# Fitting a minibinder to a rubrerythrin-domain protein

A tryptophan stands out on the helical face of this target, a bacterial rubrerythrin diiron-binding domain-containing protein. Its broad ring offers both a surface for packing and a nitrogen that can donate a hydrogen bond.

Target sequence: MTSKPEYVDLLNDIRLQEARAGVYLEAWANKTDNKDLKECLSFVAAREYSHGDIFDRRVKELGFDTQEIEDPEFDEKVRVVSSDISDAEKIAWLKESRLRQPTPSVRERYEAAMEDDLVDPLTRSLIRWFTDVENDSVVLMGKVYSEIEKAG

Starting minibinder, 68 residues: SSFFSFFKSNKLLKRFLENELRSAKEFVEDAADDGGDGDDDDVLSRVLLFLDFLFIDFRNILRFLRKR

Modelled complex:
């Protein structure tokens, strides 16, 4: 078993994206004075850290090593959410940054993978679970974002 | 106040538990749909691995609750 399936690279990319999301959401939570936003960011950050740990485990269960791949956009994201600009400005920056995502995005890749018969059944189920949790986090964050945007 | 924080914490915990229950049901259903000749030991292995993922989730949520 010398050949690594391509979807294992996807799992590693999810691991990294989620672990990084935990970091910058936690940094933002530590910075904001908005109590509702702080609580929401802390909760979602805990979910994102969990996802990073889960996909780390799955890569290893499949028999492969995780890989550390740099993302230069990550440092700027942490700097922005840790900065003194308003929460509304941070939300706008994050929304704009999503428009610059490469194609296919990691999300597009895992949405395809959960329906791909070449992906093993347990991994397909894990990705489906993960997608549902991510959709819930988007709903929760969106509600708080909307409240801040109206105030602002 | 602490009263409103308590209700919000309960809402997030409830949301977490509801999502975990739904996800466990969907996971088991997906595992059962996988194949006609599926081995019972293979299904059991998938369930045990999923329980490990739930443990990781609970560990991280407990860290969130303790920070409050």
């Amino acid at each position: 078993m010398t050949s690594k399936p391509e979807y294992v690279d996807l799992l590693n990319d999810i691991r990294l994206q989620e672990a990084r999301a935990g970091v910058y959401l936690e940094a933002w939570a530590n910075k904001t004075d908005n109590k509702d936003l702080k609580e929401c960011l802390s909760f979602v950050a805990a979910r994102e850290y969990s996802h990073g740990d889960i996909f780390d485990r799955r890569v290893k269960e499949l028999g492969f090593d995780t890989q550390e791949i740099e993302d230069p956009e990550f440092d700027e994201k942490v700097r922005v959410v840790s900065s003194d600009i308003s929460d509304a400005e941070k939300i706008a920056w994050l929304k704009e940054s999503r428009l610059r995502q490469p194609t296919p995005s990691v999300r597009e890749r895992y949405e395809a993978a959960m329906e791909d018969d070449l992906v093993d059944p347990l991994t397909r189920s894990l990705i489906r679970w993960f997608t549902d949790v991510e959709n819930d986090s988007v709903v929760l964050m969106g509600k708080v974002y909307s409240e801040i945007e109206k105030a602002g | 106040s602490s009263f409103f924080s308590f209700f919000k914490s309960n809402k997030l915990l409830k949301r977490f538990l509801e999502n975990e229950l739904r996800s466990a049901k969907e996971f088991v259903e997906d595992a059962a749909d996988d194949g006609g000749d599926g081995d019972d030991d293979d299904v059991l292995s998938r369930v045990l691995l999923f329980l490990d993922f739930l443990f990781i989730d609970f560990r991280n949520i407990l860290r969130f609750l303790r920070k409050r």

All structures and binding effects here, however plausible, are computed rather than measured. Each trial edits the binder and is compared with the baseline, the best design up to that point.

## Trial 1: Glu26His

Glu26, in the binder's second helix, sits near another negative charge, target Asp132. Glu26His is a predicted loss for binding.

The histidine only grazes target Arg128, and binder Arg68 loses its salt bridge to target Glu39. Removing a repulsion should help, so the local contacts do not explain the result. The starting design remains the baseline.

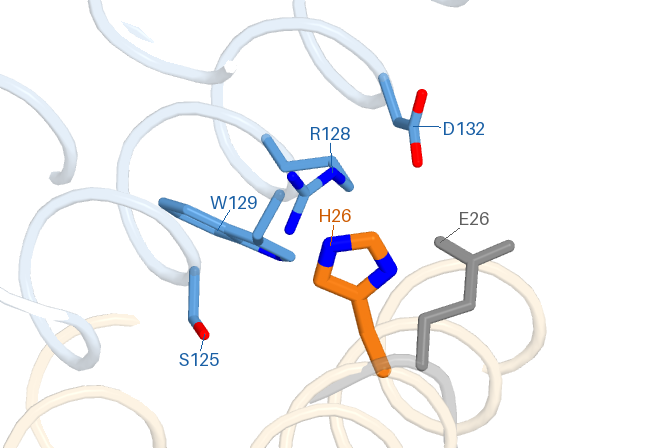
Glu26His near target Arg128, Trp129 and Asp132, with the old side chain gray, the new one orange and target residues blue. These views use one predicted model apiece and draw its polar contacts as dashes; the description keeps to bonds found in a majority of the models.

## Trial 2: Leu12Asn + Phe27Ala + Arg59Pro

In the binder's second helix, Leu12 rests against target Glu39, Phe43 and Leu140, and Phe27 against target Leu122 and Ser125. Arg59, in its third helix, pairs with target Asp53. The predicted binding verdict: greatly worsened.

No reliable pose emerges, and the edits are dropped. Lost hydrophobic packing and a helix-breaking proline are both plausible causes, but they cannot be separated here.

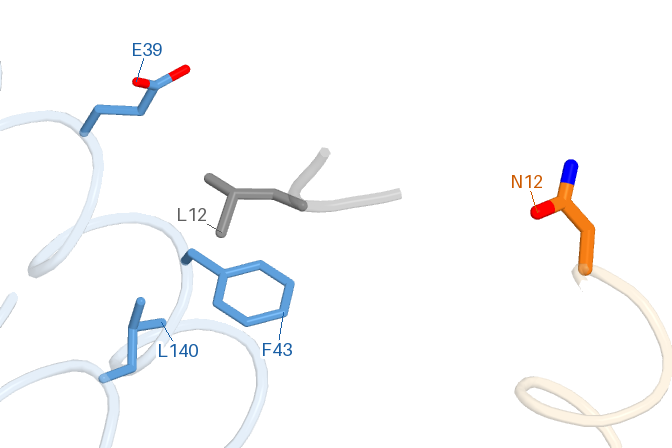
Leu12Asn, overlaid on the baseline's pose, with target Glu39, Phe43 and Leu140.

## Trial 3: Asp57Asn

Asp57, in the binder's third helix, hydrogen-bonds to target Ser50 and lies against target Trp129. The variant is predicted to be beneficial.

Asparagine keeps these contacts and adds target Ile54, while binder Glu20 replaces Ser23 as the hydrogen-bond partner of target Trp129. A neutral amide probably costs less to bury beside these hydrophobic side chains than a carboxylate does. Asp57Asn enters the baseline.

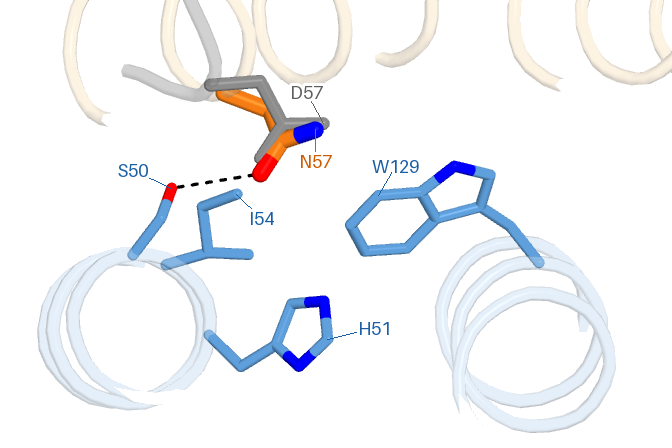
Asp57Asn with target Ser50, His51, Ile54 and Trp129.

## Trial 4: Leu12Val

This edit shortens the side chain that meets target Glu39, Phe43 and Leu140. Leu12Val is a large predicted loss for binding.

The binder can no longer be placed with confidence. Valine may fall short of the hydrophobic patch, and its branching near the backbone suits a helix less well. Leu12 stays.

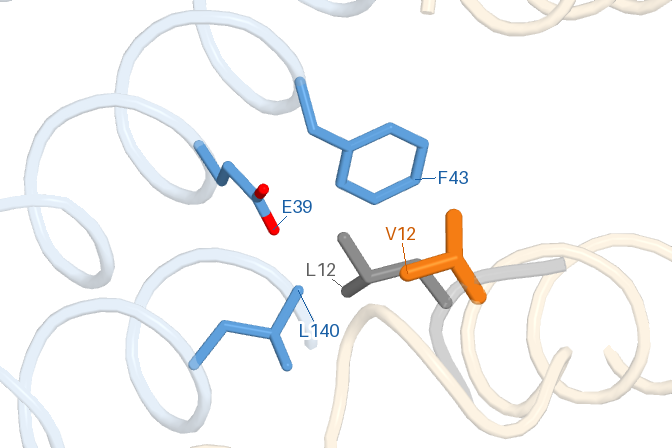
Leu12Val with target Glu39, Phe43 and Leu140.

## Trial 5: Leu12Tyr

The same leucine, facing target Glu39, Phe43 and Leu140, now becomes a larger aromatic residue. The computed binding verdict: much worsened.

Tyrosine keeps those partners and reaches target Cys40, but the pose shifts and binder Phe50 leaves target Leu122 and Ser125. In this sequence, making room for the ring seems to disturb packing elsewhere. The baseline is unchanged.

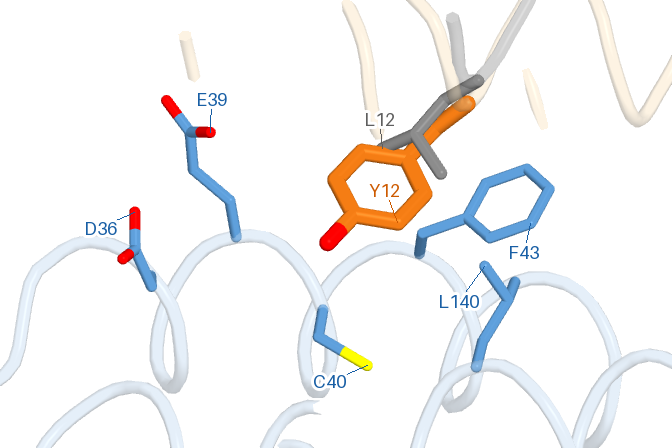
Leu12Tyr with target Glu39, Cys40, Phe43 and Leu140.

## Trial 6: Phe53Tyr

Phe53, in the binder's third helix, nestles among target Ile54, Arg58, Glu61 and Leu126. The variant is predicted to be detrimental.

Tyrosine gains a hydrogen bond to target Glu61, but binder Phe50 loses target Leu122 and Ser125, and binder Leu54 loses target Trp129. The new bond apparently does not repay the lost packing, and Phe53 stays.

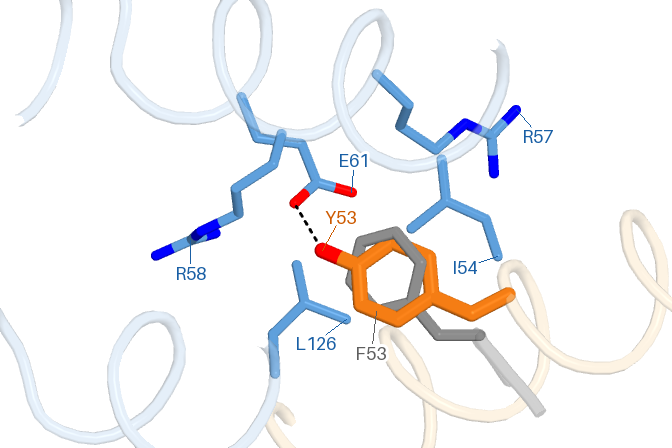
Phe53Tyr with target Ile54, Arg57, Arg58, Glu61 and Leu126.

## Trial 7: Leu54Lys

Leu54, in the binder's third helix, leans on target Trp129. Leu54Lys is a severe loss for modelled binding.

There is no dependable pose to inspect. Lysine probably brings a charge into a sheltered, hydrophobic spot, which could upset the interface or the binder's own fold. The edit is discarded.

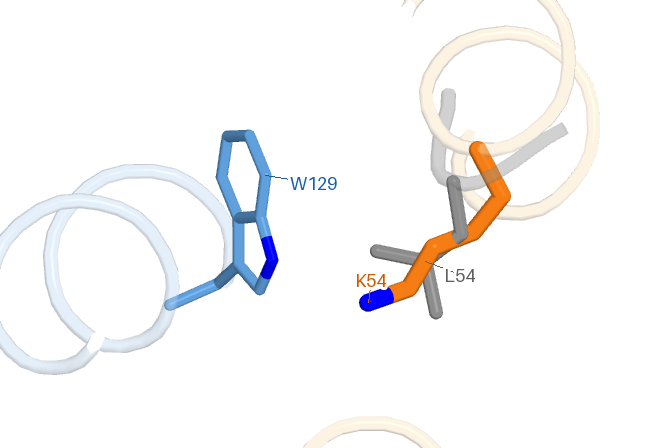
Leu54Lys beside target Trp129.

## Trial 8: Arg15Lys + Leu54Phe + Phe64Leu

Binder Arg15 forms a salt bridge with target Asp136 and touches target Leu140. On the binder's third helix, Leu54 meets target Trp129, and Phe64 covers target Ala46, Tyr49 and Ser50. The predicted binding verdict: sharply worsened.

The variant has no trustworthy placement and is dropped. Each edit preserves charge or hydrophobicity, which suggests that shape matters too, though no single edit can be blamed.

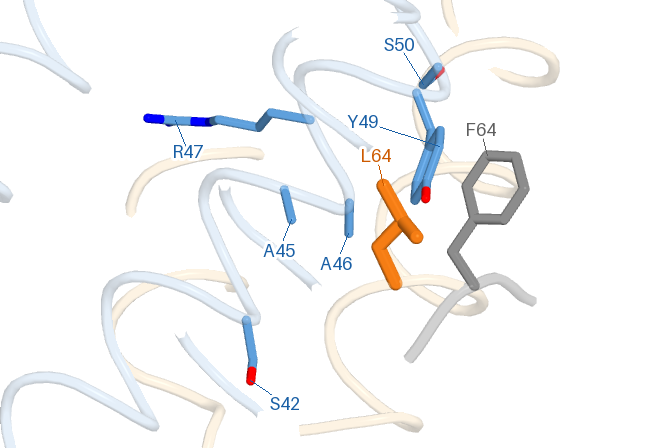
Phe64Leu, overlaid on the baseline's pose, with target Ala46, Tyr49 and Ser50.

## Trial 9: Phe53Trp

This edit enlarges the ring held among target Ile54, Arg58, Glu61 and Leu126. The variant is computed to be strongly detrimental.

No convincing pose results. The fused rings of tryptophan are probably too bulky for a space that accommodates phenylalanine. The baseline keeps Phe53.

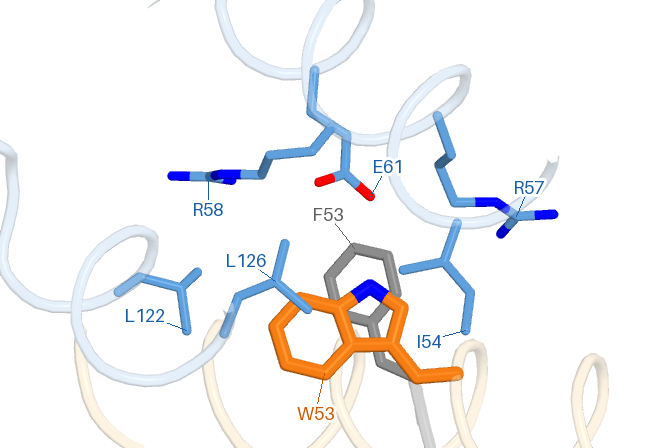
Phe53Trp with target Ile54, Arg58, Glu61 and Leu126.

## Trial 10: Leu12Tyr + Asn19Phe + Glu26Arg

Along the binder's second helix, Leu12 contacts the patch around target Phe43, Asn19 hydrogen-bonds to target Asp136, and Glu26 lies near target Asp132. The combination is a predicted loss for binding.

Binder Tyr12 adds target Cys40, Phe19 spreads over target Asp132, Val133 and Asp136, and Arg26 just brushes target Asp132. The pose shifts and binder Phe50 loses target Leu122, as with Leu12Tyr alone, so a similar disturbance may be responsible. None of the edits is kept.

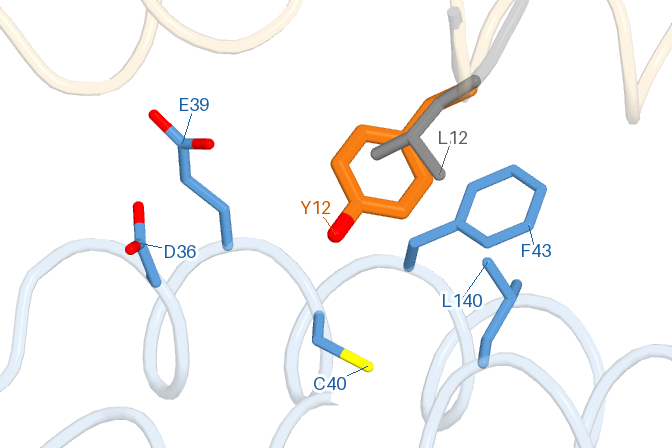
Leu12Tyr with target Asp36, Glu39, Cys40, Phe43 and Leu140.

## Trial 11: Leu12Tyr + Ile56Gln + Phe64Arg

Binder Leu12 meets target Glu39, Phe43 and Leu140. On the binder's third helix, Ile56 touches target Arg57, and Phe64 lies over target Ala46, Tyr49 and Ser50. The predicted binding verdict: improved.

Binder Tyr12 again reaches target Cys40, Gln56 hydrogen-bonds to target Arg57, and Arg64 lies along target Ala46 and Tyr49. This time the pose holds, and binder Phe50 gains target Leu126.

Since Leu12Tyr alone fares badly, the third-helix edits may let the ring fit, or may simply outweigh its cost. An edit's effect can depend on its companions. All three enter the baseline.

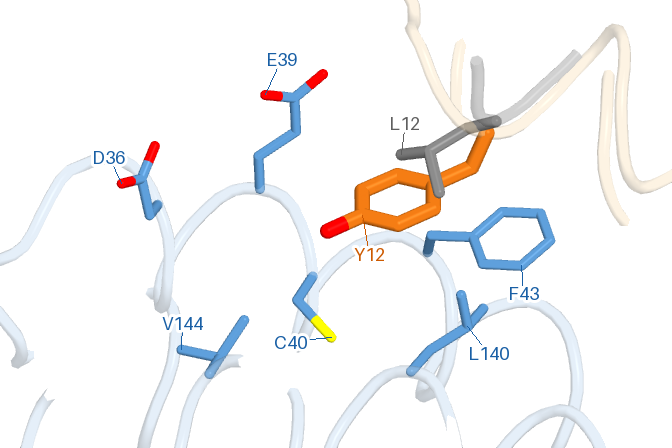
Leu12Tyr with target Glu39, Cys40, Phe43, Leu140 and Val144.

## Trial 12: Glu26Arg + Phe53Tyr + Asn60Gln

Binder Glu26 now has no lasting contact, Phe53 occupies its pocket by target Ile54 and Leu126, and Asn60 hydrogen-bonds to target Ser50. The variant is predicted to be essentially inconsequential.

Binder Arg26 pairs with target Asp132, Tyr53 bonds to target Glu61, and Gln60 keeps the bond to target Ser50. The new polar contacts may only repay the cost of shedding water, or the edits may offset one another. The baseline stands.

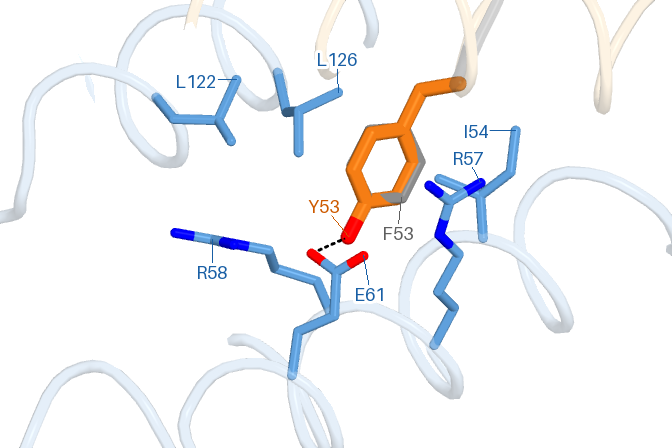
Phe53Tyr with target Ile54, Arg57, Arg58, Glu61 and Leu126.

## Trial 13: Phe16Glu

Phe16, in the binder's second helix, rests against target Phe43. Phe16Glu is a predicted gain for binding.

Glutamate still touches that ring and adds a salt bridge to target Arg47. Its short hydrocarbon stem probably preserves some packing while its charge complements the arginine, which also lies near the positive binder Arg15. Phe16Glu joins the baseline.

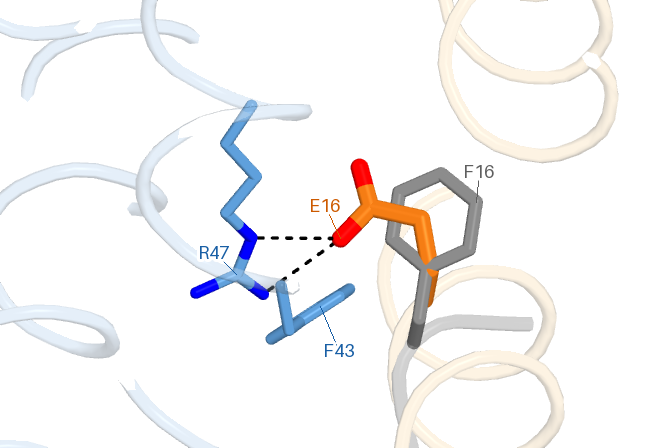
Phe16Glu with target Phe43 and Arg47.

## Trial 14: Ile61Glu

Ile61, in the binder's third helix, fits against target Phe43, Ala46 and Arg47. The computed binding verdict: greatly worsened.

Glutamate retains only target Arg47, without forming a salt bridge, and binder Asn60 loses its bond to target Ser50. Although binder positions 16 and 61 share neighbors, position 61 seems to need hydrophobic bulk. Ile61 stays.

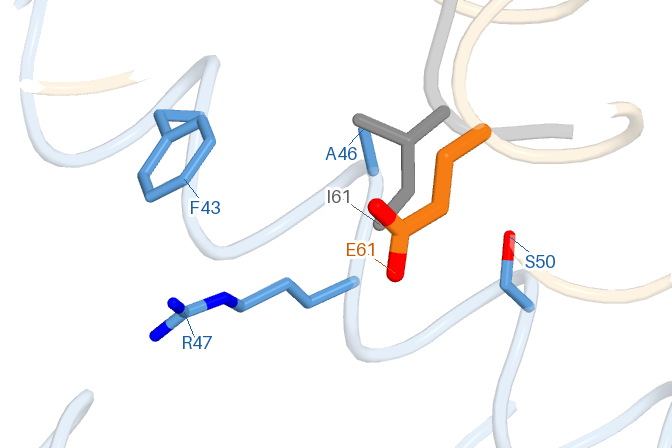
Ile61Glu with target Phe43, Ala46, Arg47 and Ser50.

## Trial 15: Asn19Ile

Binder Asn19 now only skims target Arg47 and Asp136. The variant is predicted to make little difference.

Isoleucine settles against target Asp136, while binder Glu16 loses target Phe43 and binder Phe50 loses target Trp129. Packing seems to be redistributed with no net benefit, and the edit is not kept.

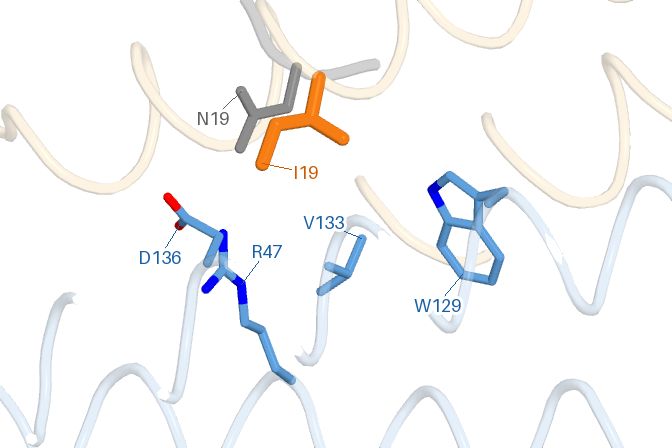
Asn19Ile with target Arg47, Trp129, Val133 and Asp136.

## Trial 16: Glu26Arg

This edit reverses the charge of binder Glu26, which has no persistent partner on the target. Glu26Arg is roughly binding-neutral in the prediction.

Arginine lies against target Arg128 and forms a salt bridge with target Asp132. That bridge is probably exposed to water, and the neighboring positive charge may offset it. The baseline keeps Glu26.

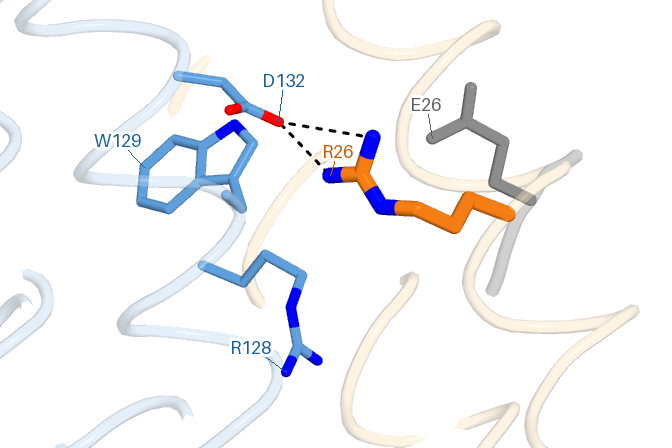
Glu26Arg with target Arg128, Trp129 and Asp132.

## Trial 17: Ser23Ala + Asp39Ser + Phe53Tyr

Binder Ser23 grazes target Trp129, Asp39 sits in a binder loop without lasting contact, and Phe53 fills its pocket by target Ile54 and Leu126. The predicted binding verdict: about steady.

Binder Ala23 and Ser39 add no contacts, while Tyr53 again hydrogen-bonds to target Glu61. That bond accompanies no improvement in any variant, so it probably adds little. The edits are not carried forward.

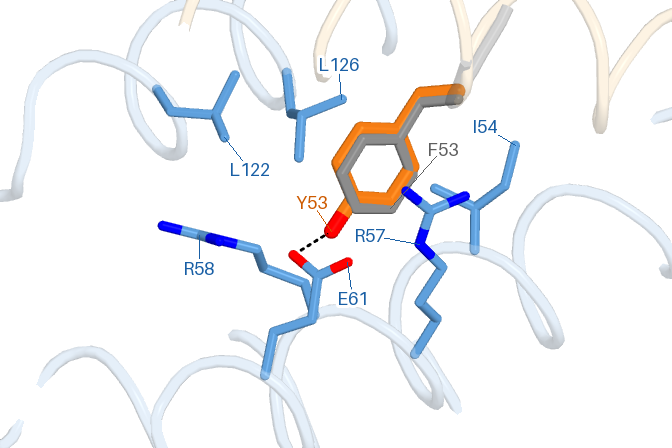
Phe53Tyr with target Ile54, Arg57, Arg58, Glu61 and Leu126.

## What this target wants from a binder

The best design is the baseline from trial 13, carrying Leu12Tyr + Phe16Glu + Ile56Gln + Asp57Asn + Phe64Arg. It is predicted to bind far better than the start, and its interface is modelled with confidence.

Final sequence: SSFFSFFKSNKYLKRELENELRSAKEFVEDAADDGGDGDDDDVLSRVLLFLDFLFQNFRNILRRLRKR

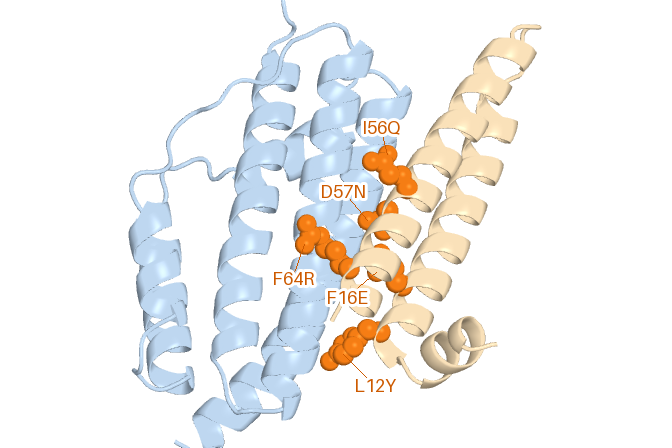
The final complex, with the target pale blue, the binder pale orange and side chains that differ from the start as orange spheres.

The predictions favor a hydrophobic face on the binder's third helix. Phe50 and Leu54 meet target Trp129, Phe53 fits by target Ile54 and Leu126, and Ile61 and Leu65 cover target Phe43. From the second helix, position 12 needs a sizable side chain against target Phe43 and Leu140. Leucine serves, while tyrosine is favored only together with binder Gln56 and Arg64.

They also favor polar groups matched to their surroundings: a neutral amide at binder position 57 beside target Ser50, and a carboxylate at position 16 beside target Arg47. Extra contacts from binder positions 19 and 26, or from a hydroxyl at 53, bring no predicted gain.

The binder changes that the predictions most clearly disfavor are valine at 12, tryptophan at 53, lysine at 54 and glutamate at 61. At these positions, the modelled interface does best with uncharged side chains that fit the available space.